Researcher: What surface does the nanobody cover on this target, the microcin J25-processing protein McjB C-terminal domain-containing protein from Cytobacillus firmus?

Target: MLTKIKIYYLFTYYHILLKKHGIKFLFNKLSGVQKPAKEMDFSFNEIKKLCMEIEEVRAKHVLKDKALCLHRSLVGYKLLREKGIDINLCIGIAKKDFEAHAWLLYENEVINDDENYVSNFNIIFQTNTEEGLCE

Starting nanobody: QVQLVESGGGLVQAGGSLRLSCAASGITVSTASMAWYRQDPGKQRALVARILTNGNLYYDDSVKGRFTISRDNAKNTVHLQMNSLKPEDTAVYYCNARDRKSAEEYWGQGTQVTVSS

In silico complex, binder last:
């Protein structure tokens, strides 16, 4: 219950941040983030359950626009990093039409999206790289 | 019950090659995310290579161009071909499977790889 309230707040929070400062501000804040020390013993199943809960809140959120894929990934990144999980946020551009998409990687597995769908995107930003950009 | 059994480890001189095999039972390798991890002395397990259910591949930068992950669906087996081995590759190598439907994760017992200079 409290987790769902926090998720809802974070969706609203990141929406406001993106509108005020744009995506470049978030790239700067996410660049150079170091690999966290693993502080909690989260199983892969528990990580997936959190991602499902985030999606449940997203689907009911008052914000109904296409930008919520980025919001979903930012919320997941924030919450999982708080628990010491070495999660990475990826942002990519579609090969065909240049539409942007965001997803999460855990040990190089896509955890909050369809791996076939995200394979259609060229990654332009990924956390836990020296520059945060995939060049 | 899911079982992952690694084989093919051993002692090899630097510059040599080894082929690790992971025989899976109770899980189908073609519908799971399969990976090899290694554990260096005194460190946590680290991802070496992953093959996703859609066939996409990932390699750690330290092994790119030298290691190849593959799966044999007919034998329900995953392989790690390790070429141009270095002493730094000395570790226990673990097979890992993640069932995408149940979100369960499974590990093998590990196989030792030792690369002498």
């Amino acid at each position: 219950m409290l987790t769902k309230i926090k998720i809802y707040y974070l969706f609203t929070y990141y929406h406001i941040l993106l509108k005020k400062h744009g995506i470049k501000f978030l790239f700067n804040k996410l660049s150079g983030v170091q690999k966290p020390a693993k502080e909690m013993d989260f199983s892969f199943n528990e990580i997936k359950k959190l991602c499902m809960e985030i999606e449940e809140v997203r689907a009911k959120h008052v914000l109904k626009d296409k930008a919520l894929c980025l919001h979903r990934s930012l919320v997941g990144y924030k919450l999982l990093r708080e628990k010491g999980i070495d999660i990475n946020l990826c942002i990519g551009i579609a090969k065909k039409d240049f539409e942007a998409h965001a997803w999460l990687l855990y040990e190089n597995e896509v955890i909050n999206d369809d791996e076939n769908y995200v394979s259609n995107f060229n990654i332009i930003f990924q956390t836990n790289t020296e520059e945060g950009l995939c060049e | 019950q899911v079982q992952l059994v690694e084989s093919g480890g051993g002692l090899v001189q630097a510059g040599g090659s080894l082929r690790l095999s992971c025989a899976a039972s109770g899980i189908t390798v073609s519908t799971a995310s399969m990976a090899w991890y290694r554990q260096d002395p005194g460190k946590q397990r680290a991802l070496v290579a992953r093959i996703l259910t859609n066939g996409n591949l990932y390699y750690d930068d330290s092994v790119k161009g030298r290691f190849t992950i593959s799966r044999d669906n007919a034998k329900n087996t995953v392989h790690l071909q390790m070429n141009s081995l270095k002493p730094e590759d000395t570790a226990v190598y673990y097979c890992n499977a993640r069932d995408r439907k149940s979100a369960e994760e499974y590990w093998g017992q590990g196989t030792q790889v030792t690369v002498s200079s």

Modeller: It covers an acidic loop containing Y106, E107, N108, E109 and V110, flanked by a helix bearing F44 and K48 and a helical stretch with E115 and N116. The binder's R50 and R98 form salt bridges to the loop, while its framework residues Y37 and L47 lie against target E107. Numbering is sequential along each chain, not by an antibody scheme.

Every structure and outcome here is a prediction, with no binding measurements behind it. Each variant is compared with the reference, the best design up to that point.

Researcher: What do the binder substitutions L52S and R100Q do?

Modeller: The variant ranks better and becomes the reference. In CDR3, R100 forms a salt bridge with target E109 but sits near the like-charged K48. Neutral Q100 hydrogen-bonds to both and keeps the bond to the V110 backbone, so relief of repulsion is a plausible benefit. In CDR2, S52 trades leucine's contact with E109 for a hydrogen bond to E115, although binder T53 and N54 each lose a bond there. Neither substitution can take sole credit.

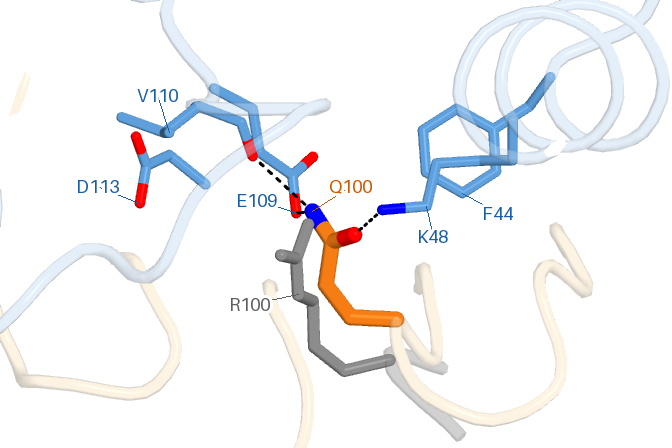
R100Q near target K48, E109 and V110, with the old side chain gray, the new one orange and target residues blue. These views use one predicted model apiece and draw its polar contacts as dashes; the description keeps to bonds found in a majority of the models.

Researcher: And R50E with N54S, both in CDR2?

Modeller: They are predicted to weaken binding sharply, and the variant cannot be placed reliably. In the reference, R50 bonds to the target's E107 backbone and pairs with E109, while N54 bonds to E115 and N116. A glutamate facing this acidic loop probably turns attraction into repulsion.

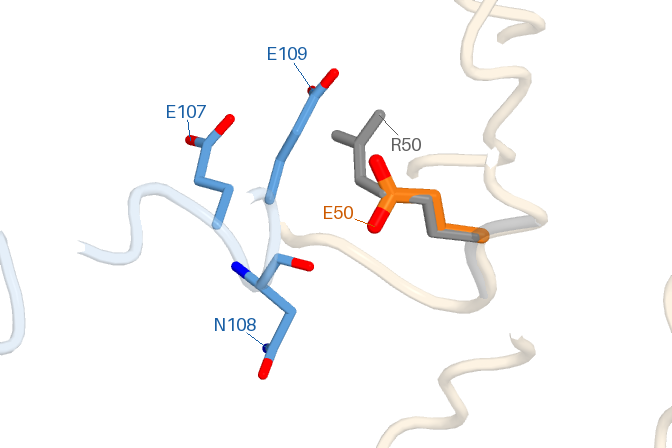
R50E overlaid on the reference pose, beside target E107, N108 and E109.

Researcher: How do T53H, Q100Y and A103D fare?

Modeller: Far worse, with no dependable binding geometry. T53 only grazes target E115, but Q100 links K48, E109 and V110, and A103 nestles against N45 and K48. Tyrosine may be too bulky to reproduce glutamine's bonds, and aspartate may be costly to bury against the helix.

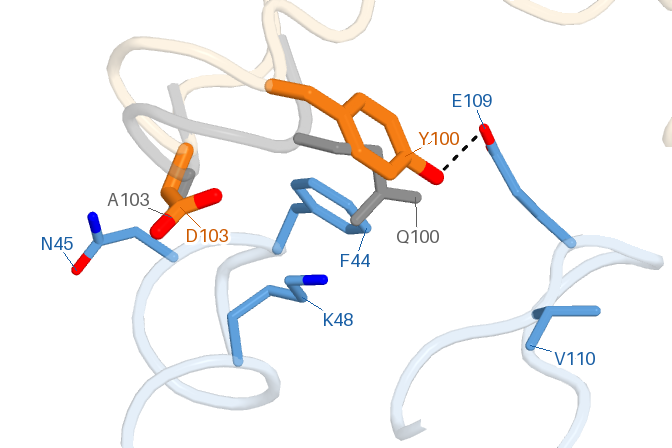
Q100Y and A103D with target N45, K48, E109 and V110.

Researcher: What about S33Y and R98L?

Modeller: This pair also ranks far worse, and its placement is uncertain. S33 in CDR1 hydrogen-bonds to target E109. R98 in CDR3 lies against F44 and Y106 while forming salt bridges with E107 and E109. Leucine could supply nonpolar contact but cannot pair with the glutamates, and tyrosine needs much more room than serine.

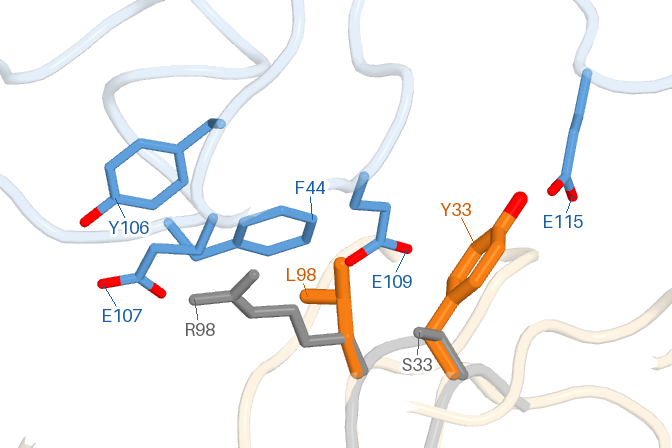
R98L and S33Y overlaid on the reference pose, near target F44, Y106, E107 and E109.

Researcher: Take S33G with E105F.

Modeller: Predicted binding weakens greatly, and no trustworthy arrangement emerges. Glycine removes the hydroxyl that bonds to target E109. Binder E105 rests on F44 near the like-charged E107, so phenylalanine looks chemically reasonable, but any benefit is not evident in this pair.

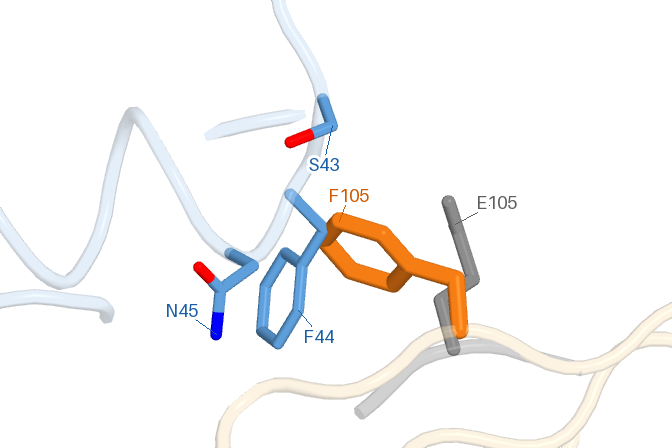
E105F overlaid on the reference pose, beside target S43, F44 and N45.

Researcher: What happens with S52L and D99T?

Modeller: The variant ranks better, and both substitutions carry forward. The restored leucine lies against target E115 in place of serine's hydrogen bond, and binder R98 gains close contact with E109. Position 99 only brushes F44 either way. Serine at 52 is evidently dispensable, though the gain could come from either change.

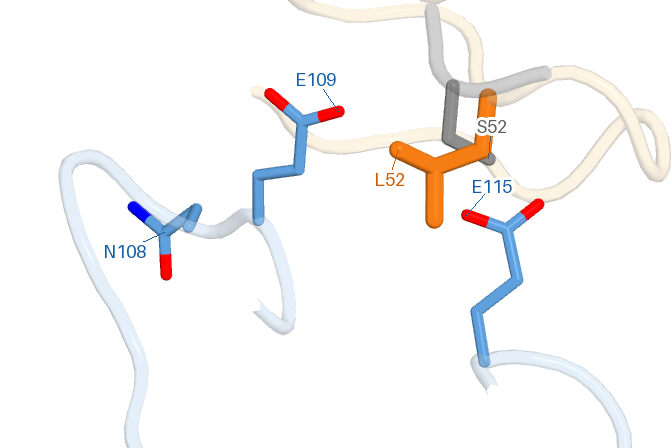
S52L beside target N108, E109 and E115.

Researcher: And N54H, Y58S and R98K?

Modeller: Together they rank far worse, leaving the binding mode unresolved. They alter N54's hydrogen bond to target N116, Y58's contact with N108 and R98's salt bridges. Lysine keeps the charge but lacks arginine's flat, branched tip, which may help it span E107 and E109 beside the aromatic rings.

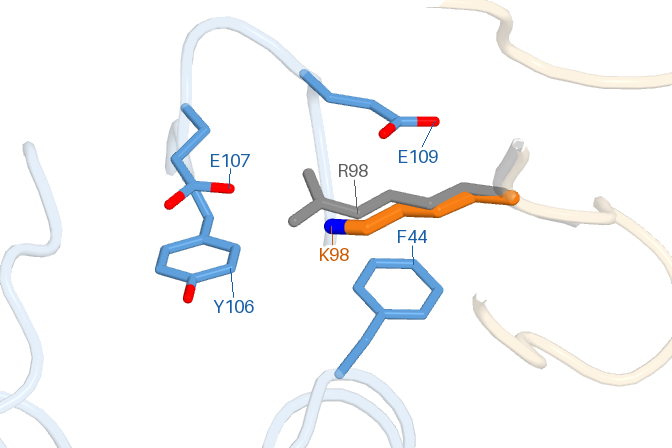
R98K overlaid on the reference pose, with target F44, Y106, E107 and E109.

Researcher: How does N56G with T99D compare?

Modeller: It ranks worse. N56 in CDR2 and T99 only skim target S119 and F44, respectively, and their replacements make no lasting contact. Elsewhere, binder R98 loses its close fit against E109 and Q100 its hydrogen bond to K48, suggesting an indirect effect on how CDR3 sits.

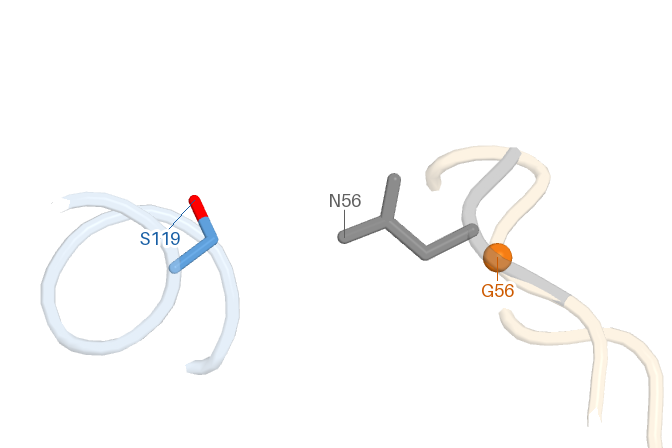
N56G near target S119.

Researcher: What do A32V and A103F give?

Modeller: They are predicted to weaken binding. Position 32 in CDR1 stays clear of the target. F103 keeps alanine's backbone bond to target N45 and extends its side-chain contact from K48 to N45 and M52. That looks like a useful fit, so the contacts do not explain the result.

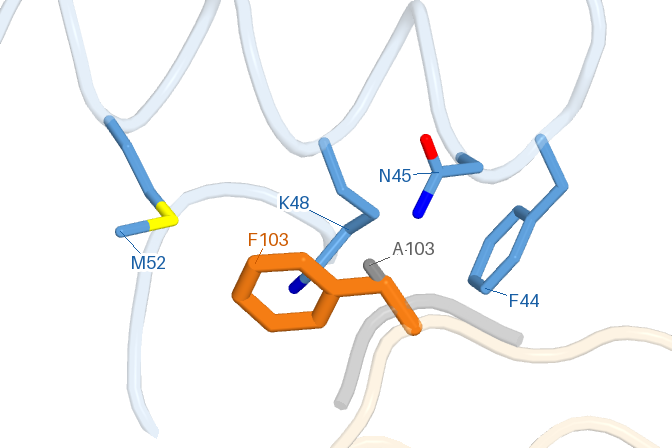
A103F against target F44, N45, K48 and M52.

Researcher: And A103F paired with N56G?

Modeller: Worse than the reference again. The ring meets target F44, K48 and M52, but the backbone bond to N45 disappears, as does binder Q100's bond to K48. G56 gives up a faint contact with S119. The lost hydrogen bonds may outweigh the added nonpolar surface.

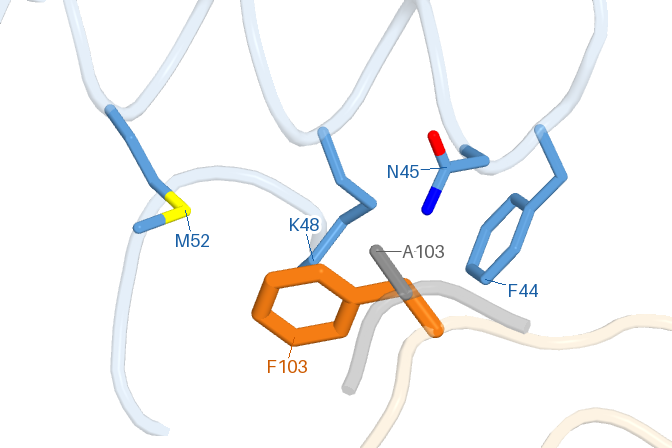
A103F alongside target F44, N45, K48 and M52.

Researcher: What is the prediction for L52I, R98H and T99H?

Modeller: Much weaker binding is expected, with no well-defined complex. Histidine is shorter than arginine and mostly neutral, so it is unlikely to maintain R98's salt bridges to target E107 and E109. Isoleucine also reshapes the contact with E115, and H99 adds bulk near F44, so the loss cannot be pinned on one position.

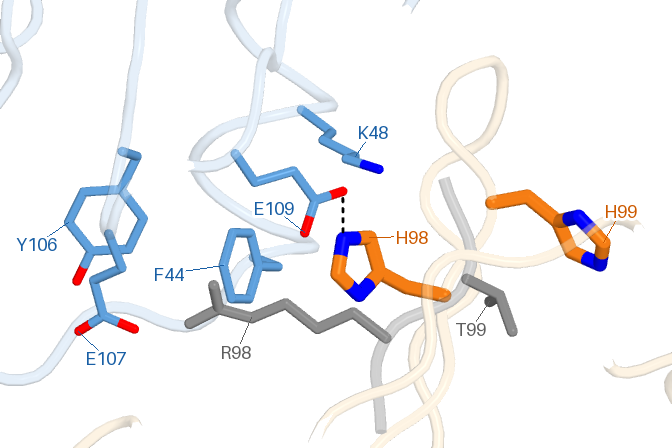
R98H and T99H near target F44, Y106, E107 and E109.

Researcher: Consider S33G, N54S and Y58K.

Modeller: The variant ranks far worse. G33 loses serine's now marginal contact with target E109, S54 hydrogen-bonds to E115 instead of N116, and K58 still lies against N108. These modest shifts do not fully account for so large a drop, though a flexible lysine may be a poor stand-in for tyrosine's broad ring.

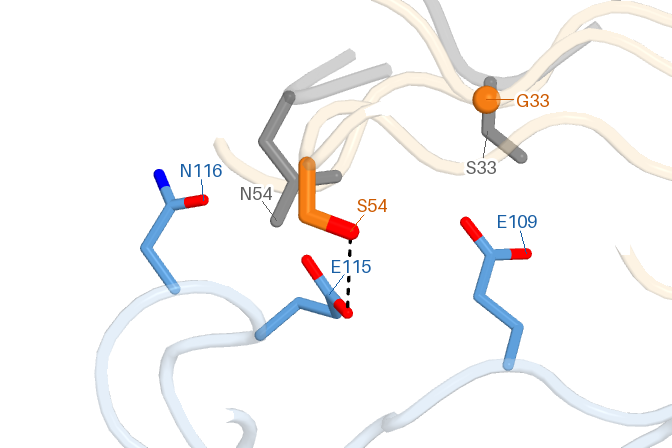
N54S and S33G with target E109, E115 and N116.

Researcher: What about S33Q, N56D and A103S?

Modeller: They are predicted to weaken binding severely, and the binder's position is unclear. Glutamine could crowd the space beside target E109, aspartate adds negative charge near S119 on an already acidic surface, and serine puts a hydroxyl where alanine touches K48. Any of these could contribute.

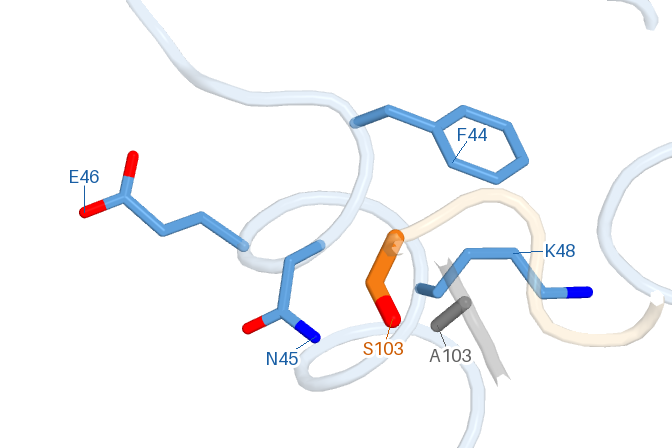
A103S overlaid on the reference pose, near target F44, N45 and K48.

Researcher: How do S33K and N54R fare?

Modeller: They rank far worse, without a credible docked arrangement. S33 sits by target E109 and N54 bonds to N116, so both new positive charges would be near glutamates. Charge matching alone seems insufficient, perhaps because these long side chains do not fit where short ones sit.

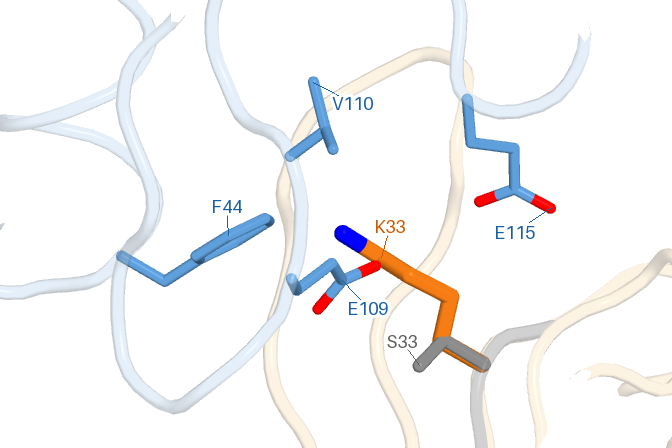
S33K overlaid on the reference pose, near target E109, V110 and E115.

Researcher: And A32V, T99D and A103F together?

Modeller: This combination is predicted to strengthen binding and becomes the reference. F103 keeps the backbone bond to target N45 and spreads across N45, K48, K49 and M52, where methionine and the lysines' carbon chains offer nonpolar surface. Binder L52 gains contact with E109 as R98 eases away from it, and binder E105 no longer sits close to E107. V32 remains off the interface.

Researcher: How does that square with A32V and A103F ranking worse on their own?

Modeller: The only difference is T99D, so aspartate helps in this background, although it ranks worse alongside N56G. Since D99 hardly reaches target F44, it may act by positioning CDR3.

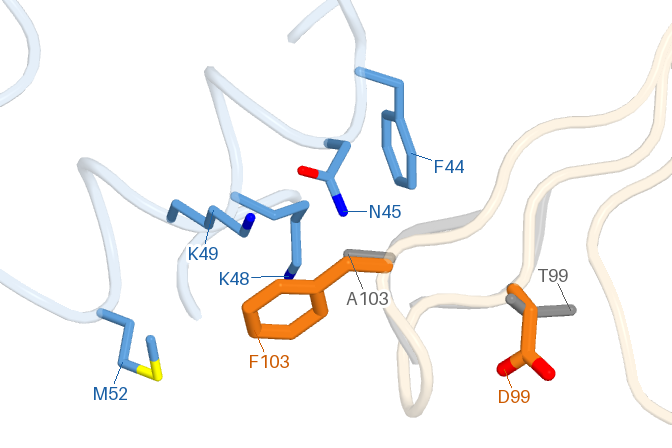
A103F and T99D with target F44, N45, K48, K49 and M52.

Researcher: What do Y58E and E105I do?

Modeller: The ranking falls far below the reference, and the geometry is uncertain. Y58E replaces the ring against target N108 with a negative charge beside the acidic loop, where repulsion is plausible. E105I changes the residue resting on F44, but its own effect cannot be separated.

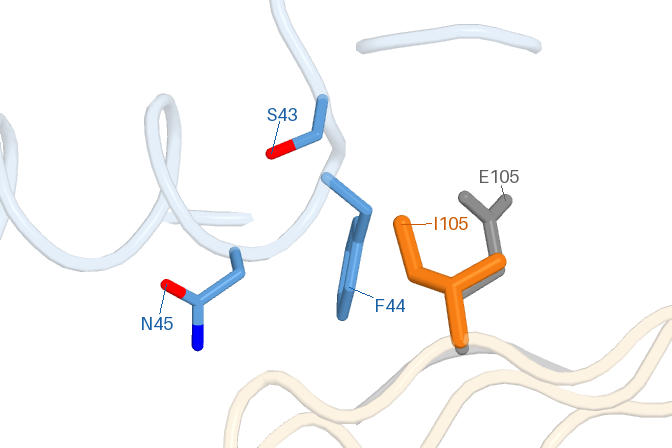
E105I overlaid on the reference pose, beside target S43, F44 and N45.

Researcher: And Y58T with F103G?

Modeller: That variant ranks worse. T58 still touches target N108, and G103 keeps the backbone bond to N45, but the ring's contacts along the helix vanish. New contacts from binder L47 to N108 and Q100 to E109 apparently do not make up for the smaller side chains.

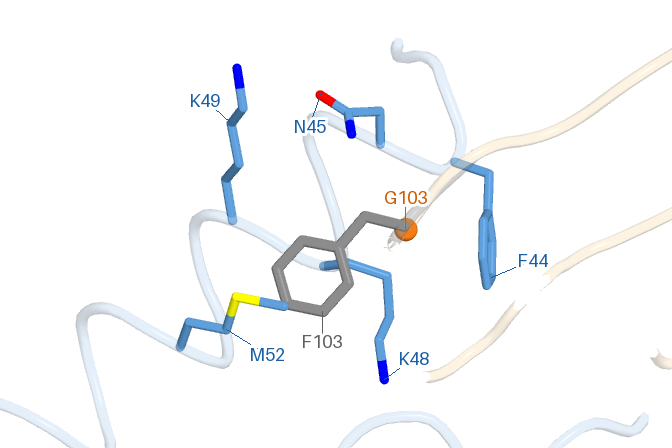
F103G beside target N45, K48, K49 and M52.

Researcher: What about S33H and R50H?

Modeller: A large weakening of binding is predicted. H33 gains contact with target E109 and a hydrogen bond to E115, but H50 merely rests on N108, losing arginine's salt bridge to E109 and bond to the E107 backbone. Binder Q100 and F103 also lose their bonds to V110 and N45, suggesting a disturbance across the interface.

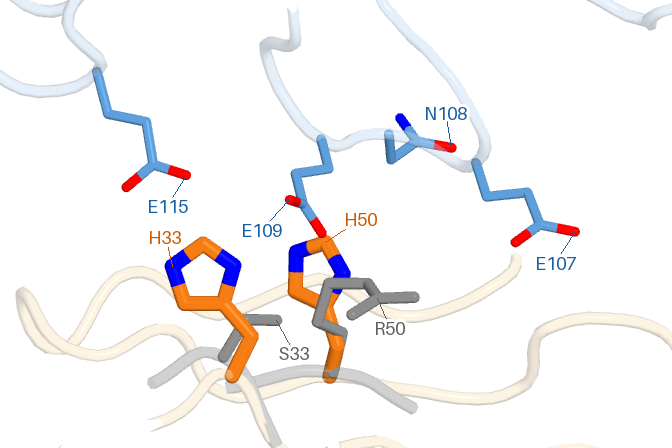
R50H and S33H with target E107, N108, E109 and E115.

Researcher: Which design is best overall?

Modeller: The one differing from the start by A32V, R100Q and A103F, with L52 and D99 restored. It ranks far better than the starting nanobody, though its predicted interface is only moderately confident.

Final nanobody: QVQLVESGGGLVQAGGSLRLSCAASGITVSTVSMAWYRQDPGKQRALVARILTNGNLYYDDSVKGRFTISRDNAKNTVHLQMNSLKPEDTAVYYCNARDQKSFEEYWGQGTQVTVSS

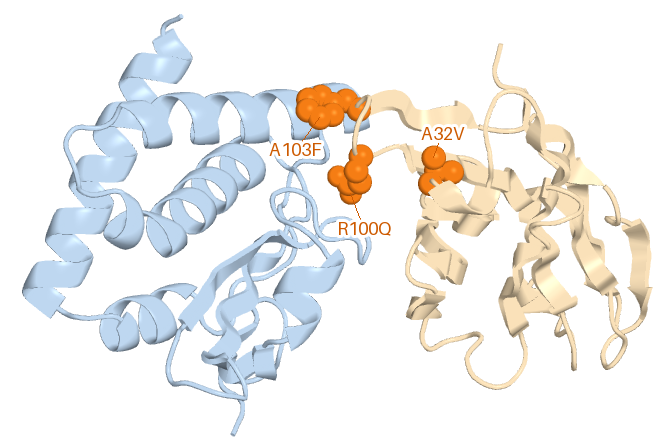
The final complex, with the target pale blue, the binder pale orange and side chains that differ from the start as orange spheres.

Researcher: What does this target want from a binder?

Modeller: The predictions favor binder arginines at 50 and 98 to engage target E107 and E109, supported by Y37 and L47. At binder position 100 they favor a neutral glutamine that bonds to both K48 and E109. A phenylalanine at 103 suits the target helix, but ranks better only with D99 and V32 together. Around these, the preferred binder has L52 against E109 and E115, N54 bonding to N116, Y58 on N108, E105 on F44 and a small serine at 33.

The predictions argue against replacing either arginine, enlarging or removing the side chain at 33, and adding negative charge facing the acidic loop. Because the substitutions come in groups, these preferences are inferences, and an added contact is no guarantee of a better design.